Substitutions in a minibinder against an NAD(P)-binding domain-containing protein

The target is an NAD(P)-binding domain-containing protein from Subsaximicrobium wynnwilliamsii.

Target sequence: MLTFKIVENRKEKNIKRIISLSGGGLPFPEKDKPKFADKLIRTIMKIVVPKILNDAIKHHEILKSSGLNWTIVRGPRLTNDAKTGTYRVGWVGVNAGMKVSRADLADFILSQVDDEKFNFQMPFVSI

Starting binder: GLSKEEEYKIAEENELLGVENGIISIFMPERLAKELVKKSGLDAEIVKNKYISGFAYIKAEDTLENWRLIESYLEELLKEHEKQ

A model of the two together, with the target as the first chain:
């Protein structure tokens, strides 16, 4: 569930656009300001789900060298609550909450198809 | 260790760290959970996972002291896991 990819079409001669989904365990040290709870969750993930974490890290490395116009959307715990259209966009430990619905996350991902604000970045989406 | 498929199932079905109704819940291998409680003196319940053998939740009151006990032993817990 935490590894989800959307590959979008591109205009002729434009760089291909890719929007992937990951979690807060994938670090973005340029922007993240992890708090104690964020650091604890990352330690627990290293213990419990190390292969998922490693795959996310490798995916980011692949995208960085790919030549694609990429964004990796990250989220906390995903819920099945109804779409609200109201959520925060920040970084781990910055303007961030503890959950987001799958519906609201999808809403943000769709908005990134034609939005260049987070090119080559890893925004964290939460409520 | 677990297979990649098993890890995805765990991540989907279990909250690794949560707070609900004034209770901290932390998901980890049962052996490490017992070690944390023993070394830290944390007043906690260990609740075995019904579906995945060898895993448990540590359940403790959401207090500053309990968070500090957990924080104090975090590095040691990771070191013990890395020996596996």
């Amino acid at each position: 569930m935490l590894t989800f990819k959307i590959v979008e079409n591109r205009k002729e001669k434009n760089i291909k656009r890719i929007i992937s989904l990951s979690g807060g365990g994938l670090p973005f040290p340029e922007k993240d300001k992890p708090k104690f709870a964020d650091k604890l969750i990352r330690t627990i993930m290293k213990i419990v789900v190390p292969k998922i974490l490693n795959d996310a890290i490798k995916h980011h490395e692949i995208l960085k060298s790919s030549g694609l116009n990429w964004t990796i959307v990250r989220g906390p715990r995903l819920t099945n609550d109804a779409k609200t259209g109201t959520y925060r966009v920040g970084w781990v430990g910055v303007n961030a909450g503890m959950k987001v619905s799958r519906a609201d996350l999808a809403d943000f991902i769709l908005s990134q198809v034609d939005d260049e604000k987070f090119n080559f970045q890893m925004p964290f989406v939460s409520i | 260790g677990l297979s990649k498929e098993e890890e995805y199932k765990i991540a989907e079905e279990n909250e690794l760290l949560g707070v609900e109704n004034g209770i901290i819940s932390i998901f980890m291998p049962e052996r490490l959970a017992k070690e944390l409680v023993k070394k830290s003196g944390l007043d906690a319940e260990i609740v075995k996972n019904k579906y995945i053998s060898g895993f448990a939740y540590i359940k403790a009151e959401d207090t500053l002291e309990n968070w500090r006990l957990i924080e104090s032993y975090l590095e040691e817990l990771l070191k013990e896991h890395e020996k596996q």

All structures and binding outcomes here are computed predictions, and none is an experimental measurement.

The first mutant, E7N+E15Q+L16I, is a far poorer predicted binder than the starting baseline and cannot be placed reliably on the target. In the baseline, E7 in the binder's first helix lies against target V49 through I52 and hydrogen-bonds to the K51 and I52 backbone. Asparagine may be too short for this, although the two loop substitutions could also contribute.

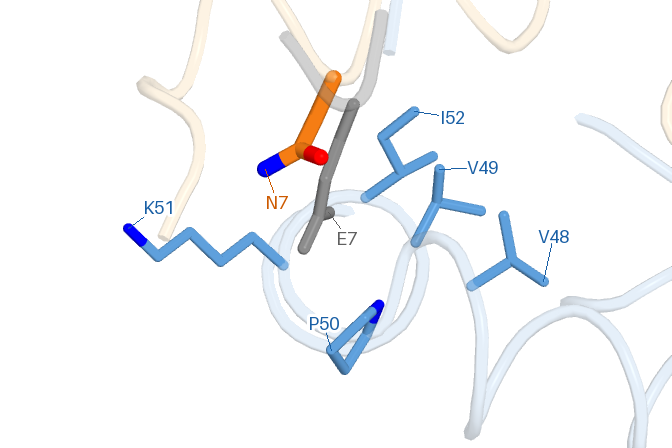
E7N beside target V48 through I52, with the old side chain gray, the new one orange and target residues blue. Each close-up shows one of several predicted models, with close polar atoms joined by dashes; the text counts only contacts that most of the models share.

E7M+F55W+W67V is strongly disfavored by the calculation, again without a dependable complex. Methionine cannot reproduce the glutamate's hydrogen bonds, and valine removes the ring that covers target F36 and L40.

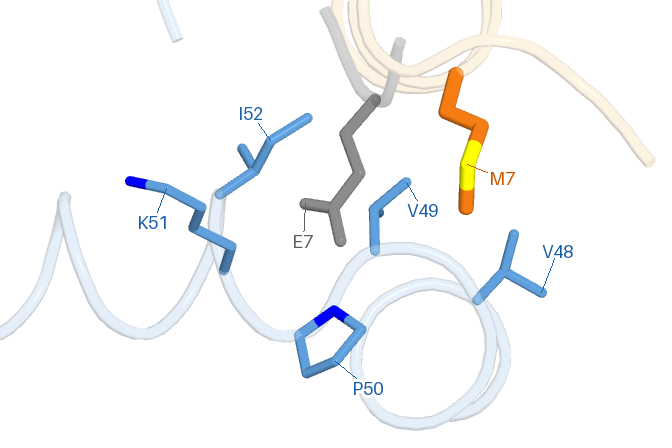
E7M beside target V48 through I52.

E7D alone is predicted to be harmful. Aspartate keeps the charge and the bond to target K51, but loses the I52 backbone bond and the P50 contact. Being one methylene shorter, it probably lacks the necessary reach.

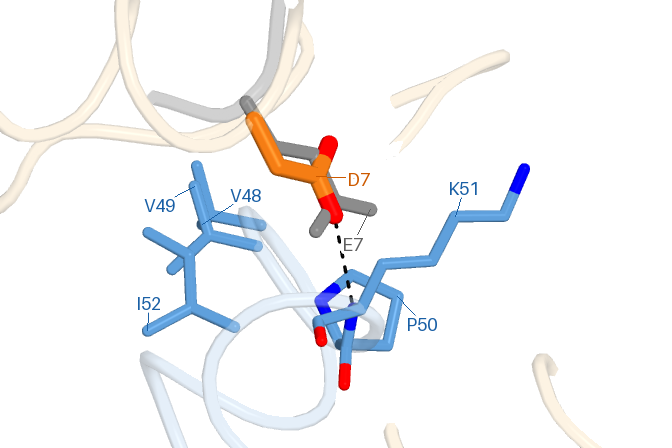
E7D beside target V48 through I52.

The calculation strongly disfavors L2I+E7F+H81Y and finds no reliable binding mode. Binder L2 makes a backbone hydrogen bond with target K51, and H81 only grazes target I47. The likeliest cause, though not isolated here, is replacing the E7 carboxylate with a nonpolar ring.

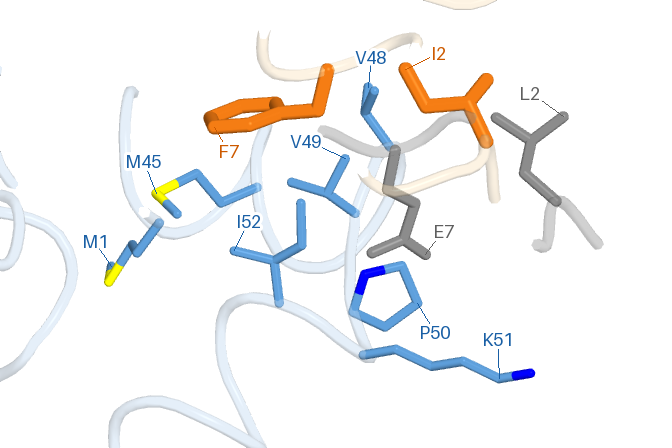
E7F and L2I near target M1, M45 and V48 through I52.

K4L+L17M+F27Y is a better predicted binder and becomes the baseline. In the first helix, L4 gives up a salt bridge to target D55 but adds nonpolar contact with I52. In the first strand, flexible M17 reaches target A37 as well as L40, I41 and I44, while binder Y27 stays on target V48. Broader hydrophobic coverage may explain the gain, which cannot be assigned to one substitution.

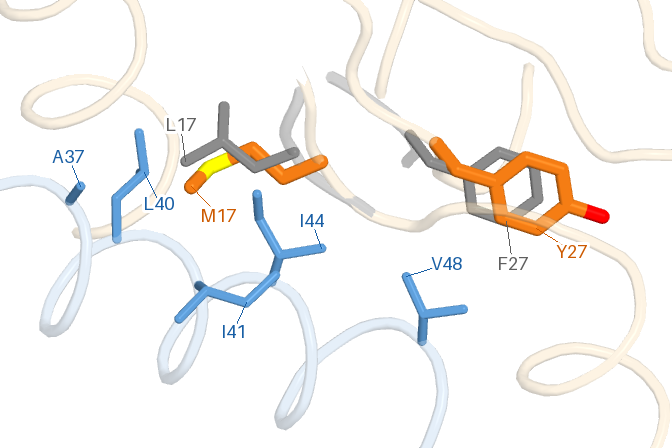
L17M and F27Y with target A37, L40, I41, I44 and V48.

L16W+P29Q+L74Y is predicted to be very harmful, leaving the binder's placement uncertain. Baseline L16 and P29 make only glancing contacts, whereas L74 in the third helix now rests on target I44. The larger aromatic residues may crowd the target helix.

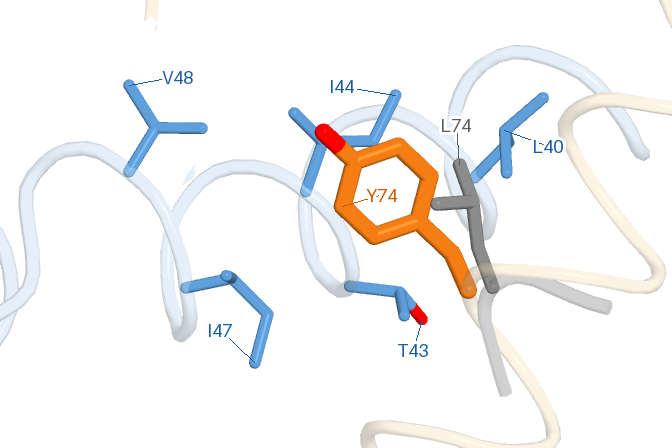
L74Y near target L40, T43, I44, I47 and V48.

L74V is favored by the calculation and is carried forward. The smaller side chain meets target L40 and T43 instead of I44, and binder E12 gains a salt bridge to target R102. A compact residue here plausibly lets the two helices fit together better.

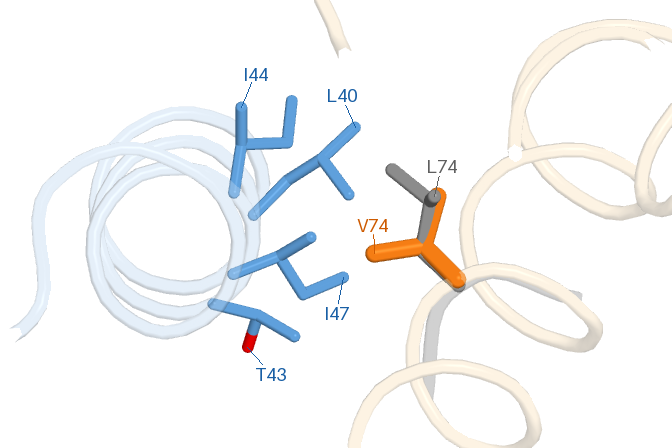
L74V with target L40, T43, I44 and I47.

E15S+M17L+P29V is a much poorer predicted binder, with no trustworthy placement. Serine shortens the loop residue that meets target R77, and leucine may forfeit methionine's contact with target A37. Leucine is tolerated in the starting binder, however, so that reversal seems an incomplete explanation.

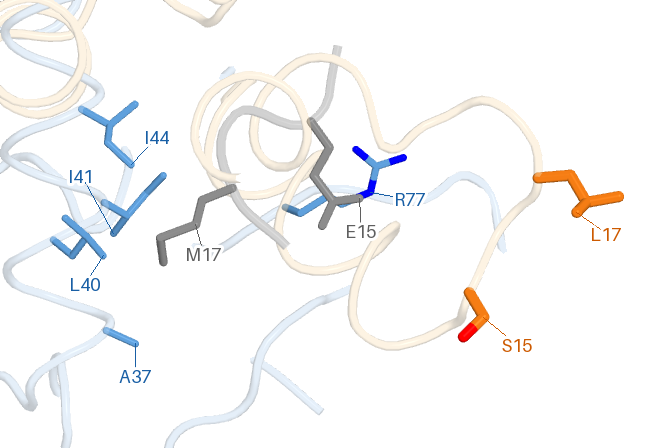
M17L and E15S overlaid on the baseline pose, with target A37, L40, I41, I44 and R77.

Y27F+M28F+E71D is predicted to be harmless but no improvement, so the baseline stands. In the second strand, F27 retains target V48 and F28 gains I44 and I47. Binder D71 adds target L40, while binder L16 loses target M45. The added contacts bring no net benefit.

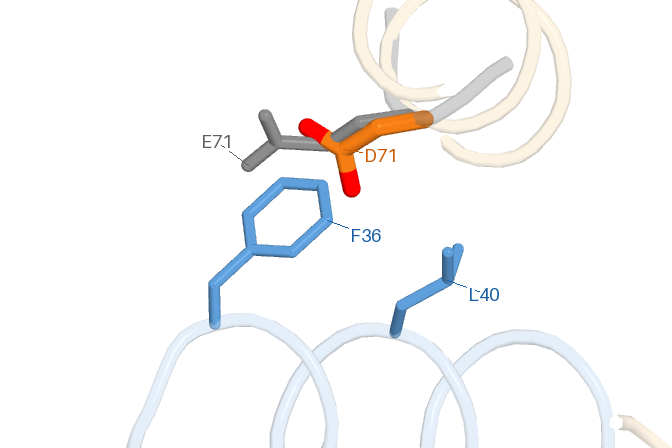
E71D with target F36 and L40.

Y8A+M17V+H81Y is heavily disfavored in the calculation. Alanine removes the first-helix ring that lies against target M1 and I52, and valine no longer reaches target A37. New contacts, including binder Y81 against target I47, apparently do not compensate.

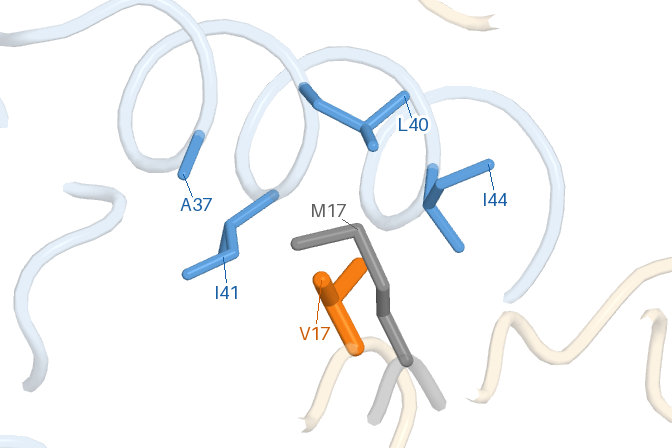
M17V with target A37, L40, I41 and I44.

For L2V+L16A+E71L, predicted binding is far poorer and no credible complex emerges. Alanine trims the loop side chain that touches target M45, and leucine removes a charge beside target F36. Their separate effects are unresolved.

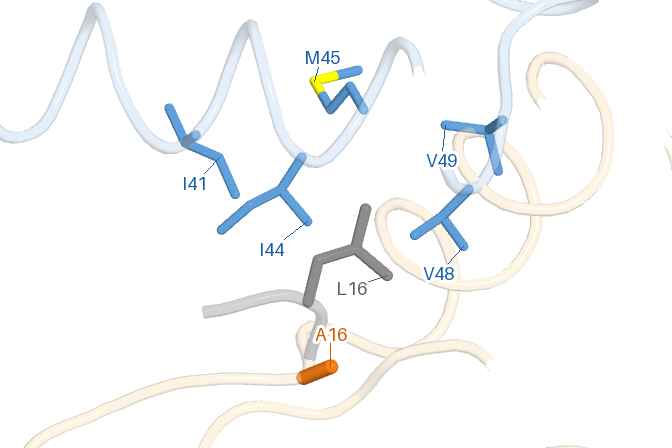
L16A overlaid on the baseline pose, with target I41, I44, M45, V48 and V49.

E12I+W67R+E71N is predicted to do substantial harm. Binder I12 cannot form the salt bridge to target R102 and meets M45 instead, while binder R67 keeps target F36 but loses L40. The binder shifts, taking its L2 and L4 away from target K51. The salt bridge may help hold the orientation, though this mutant does not isolate it.

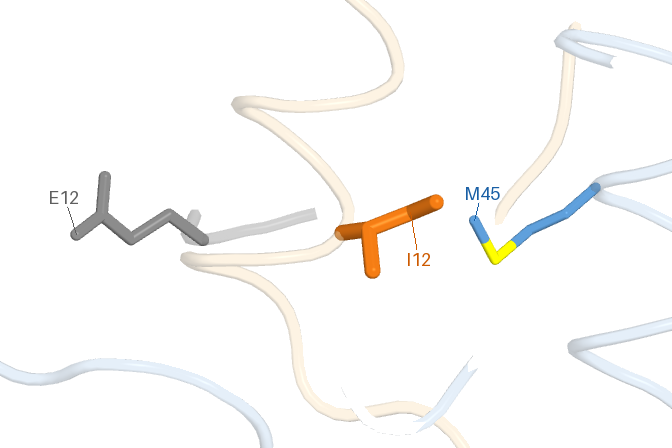
E12I near target M45, with the old binder overlaid on the new pose.

E7F by itself is strongly disfavored by the calculation. This one substitution is enough to leave no reliable complex, supporting the inference that the glutamate's bonds to the target K51 and I52 backbone anchor the binder.

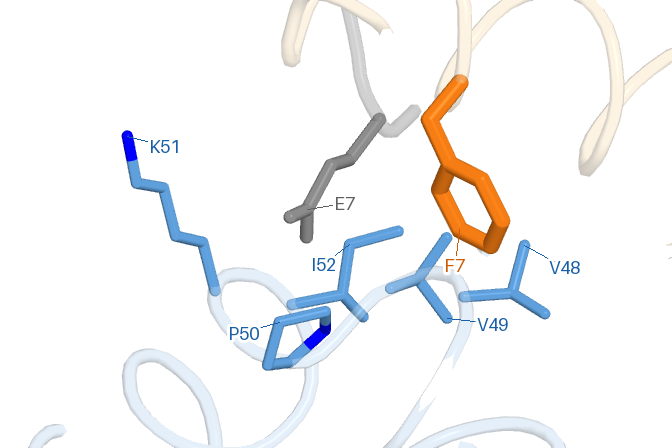
E7F overlaid on the baseline pose, with target V48 through I52.

E15Y gives a far poorer predicted binder. Tyrosine still touches target R77, but binder E12 loses target R102 and binder M17 loses target I44. The bulky ring may disturb its neighbors, although these changes do not fully explain so large an effect.

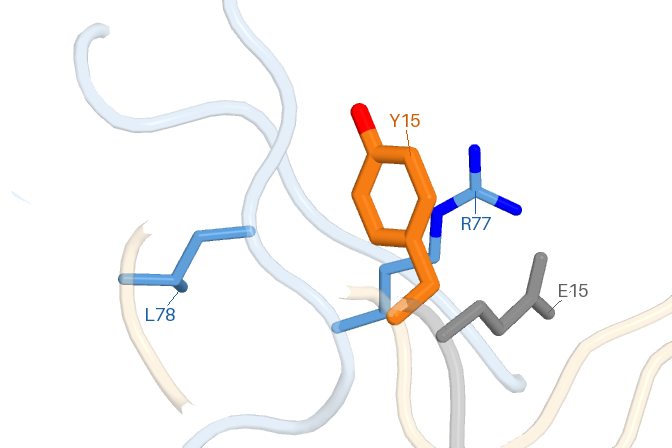
E15Y with target R77 and L78.

The calculation disfavors L4K+M17F+F55Y. Lysine restores the salt bridge to target D55 but gives up packing against K51 and I52. Binder F17 trades target I44 for M98, and the bridge from binder E12 to target R102 disappears. The result is consistent with a preference for leucine at 4 and methionine at 17, without separating them.

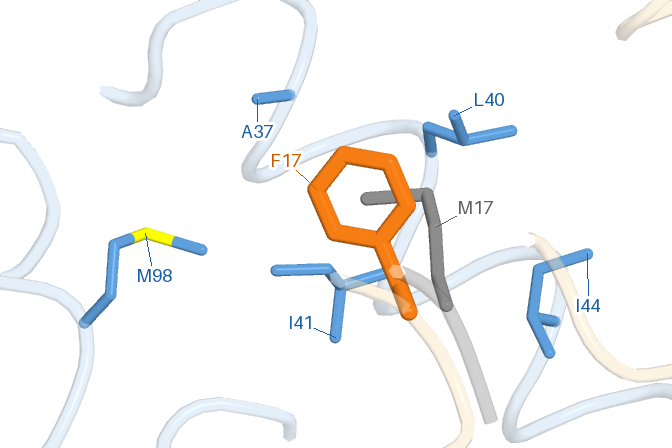
M17F with target A37, L40, I41, I44 and M98.

L2F+E7D+L16F is predicted to be very harmful. Binder F2 preserves the backbone bond with target K51, but D7 again misses the bond to target I52. Binder F16 spreads over target I41, M45, V48 and V49, so its extra packing either fails to compensate or is itself unfavorable.

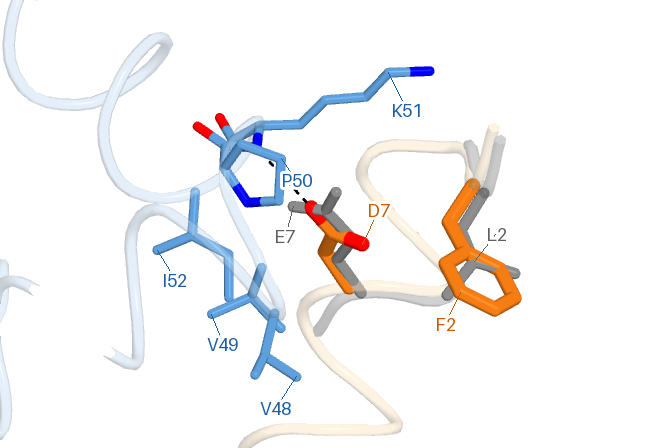
E7D and L2F with target V48 through I52.

E15Q+V19I+W67R is predicted to be helpful and is kept. Q15 maintains contact with target R77, and the larger I19 in the first strand newly reaches target F36, as does binder I24. R67 stays against F36, possibly through a cation–π interaction, while binder I26 picks up the target L40 contact that position 67 loses. Better enclosure of F36 may account for the gain. E15Q and W67R each also occur in a strongly disfavored mutant, so a combination's outcome says little about its individual parts.

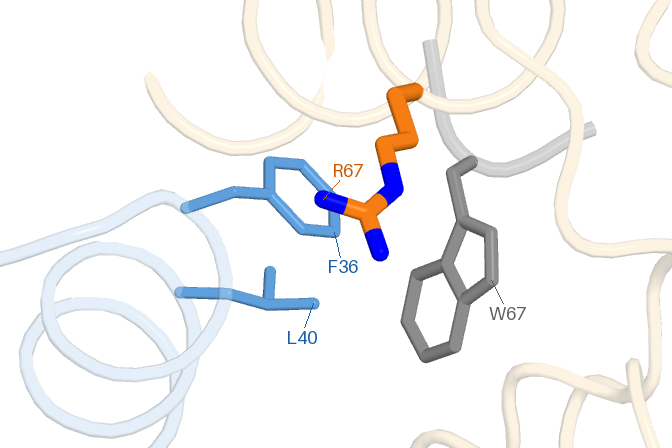
W67R with target F36 and L40.

The best design, K4L+E15Q+L17M+V19I+F27Y+W67R+L74V, is a far better predicted binder than the start, and its interface is modelled with confidence.

Final binder: GLSLEEEYKIAEENQLMGIENGIISIYMPERLAKELVKKSGLDAEIVKNKYISGFAYIKAEDTLENRRLIESYVEELLKEHEKQ

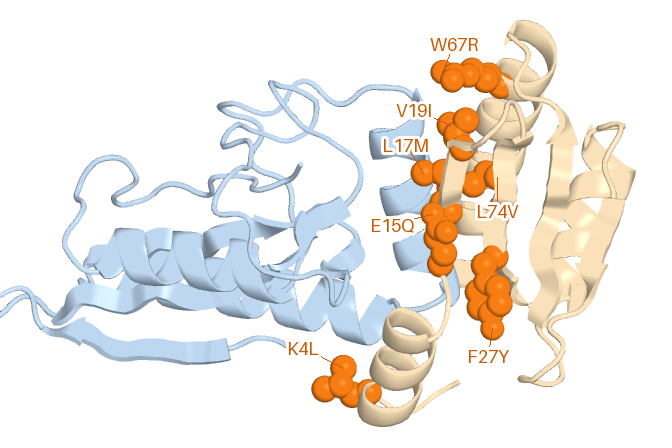
The final complex, with the target pale blue, the binder pale orange and side chains that differ from the start as orange spheres.

Against this target, the predictions most clearly favor glutamate at binder position 7, long enough to bond to the backbone of both target K51 and I52. Leucine at 4 and tyrosine at 8 accompany it by covering target I52. Along the hydrophobic target surface from F36 to V48, the favored binder presents flexible methionine at 17, isoleucines at 19, 24, 26 and 70, an aromatic ring at 27, compact valine at 74 and leucine at 78. Glutamate or glutamine at 15 suits target R77, and tryptophan or arginine at 67 can lie against target F36. The predictions disfavor shortening E7 or making it nonpolar, and placing tyrosine at 15. Less certainly, because the evidence comes from combinations, they disfavor truncating Y8, making E12 hydrophobic, and putting large aromatic residues at 16 or 74.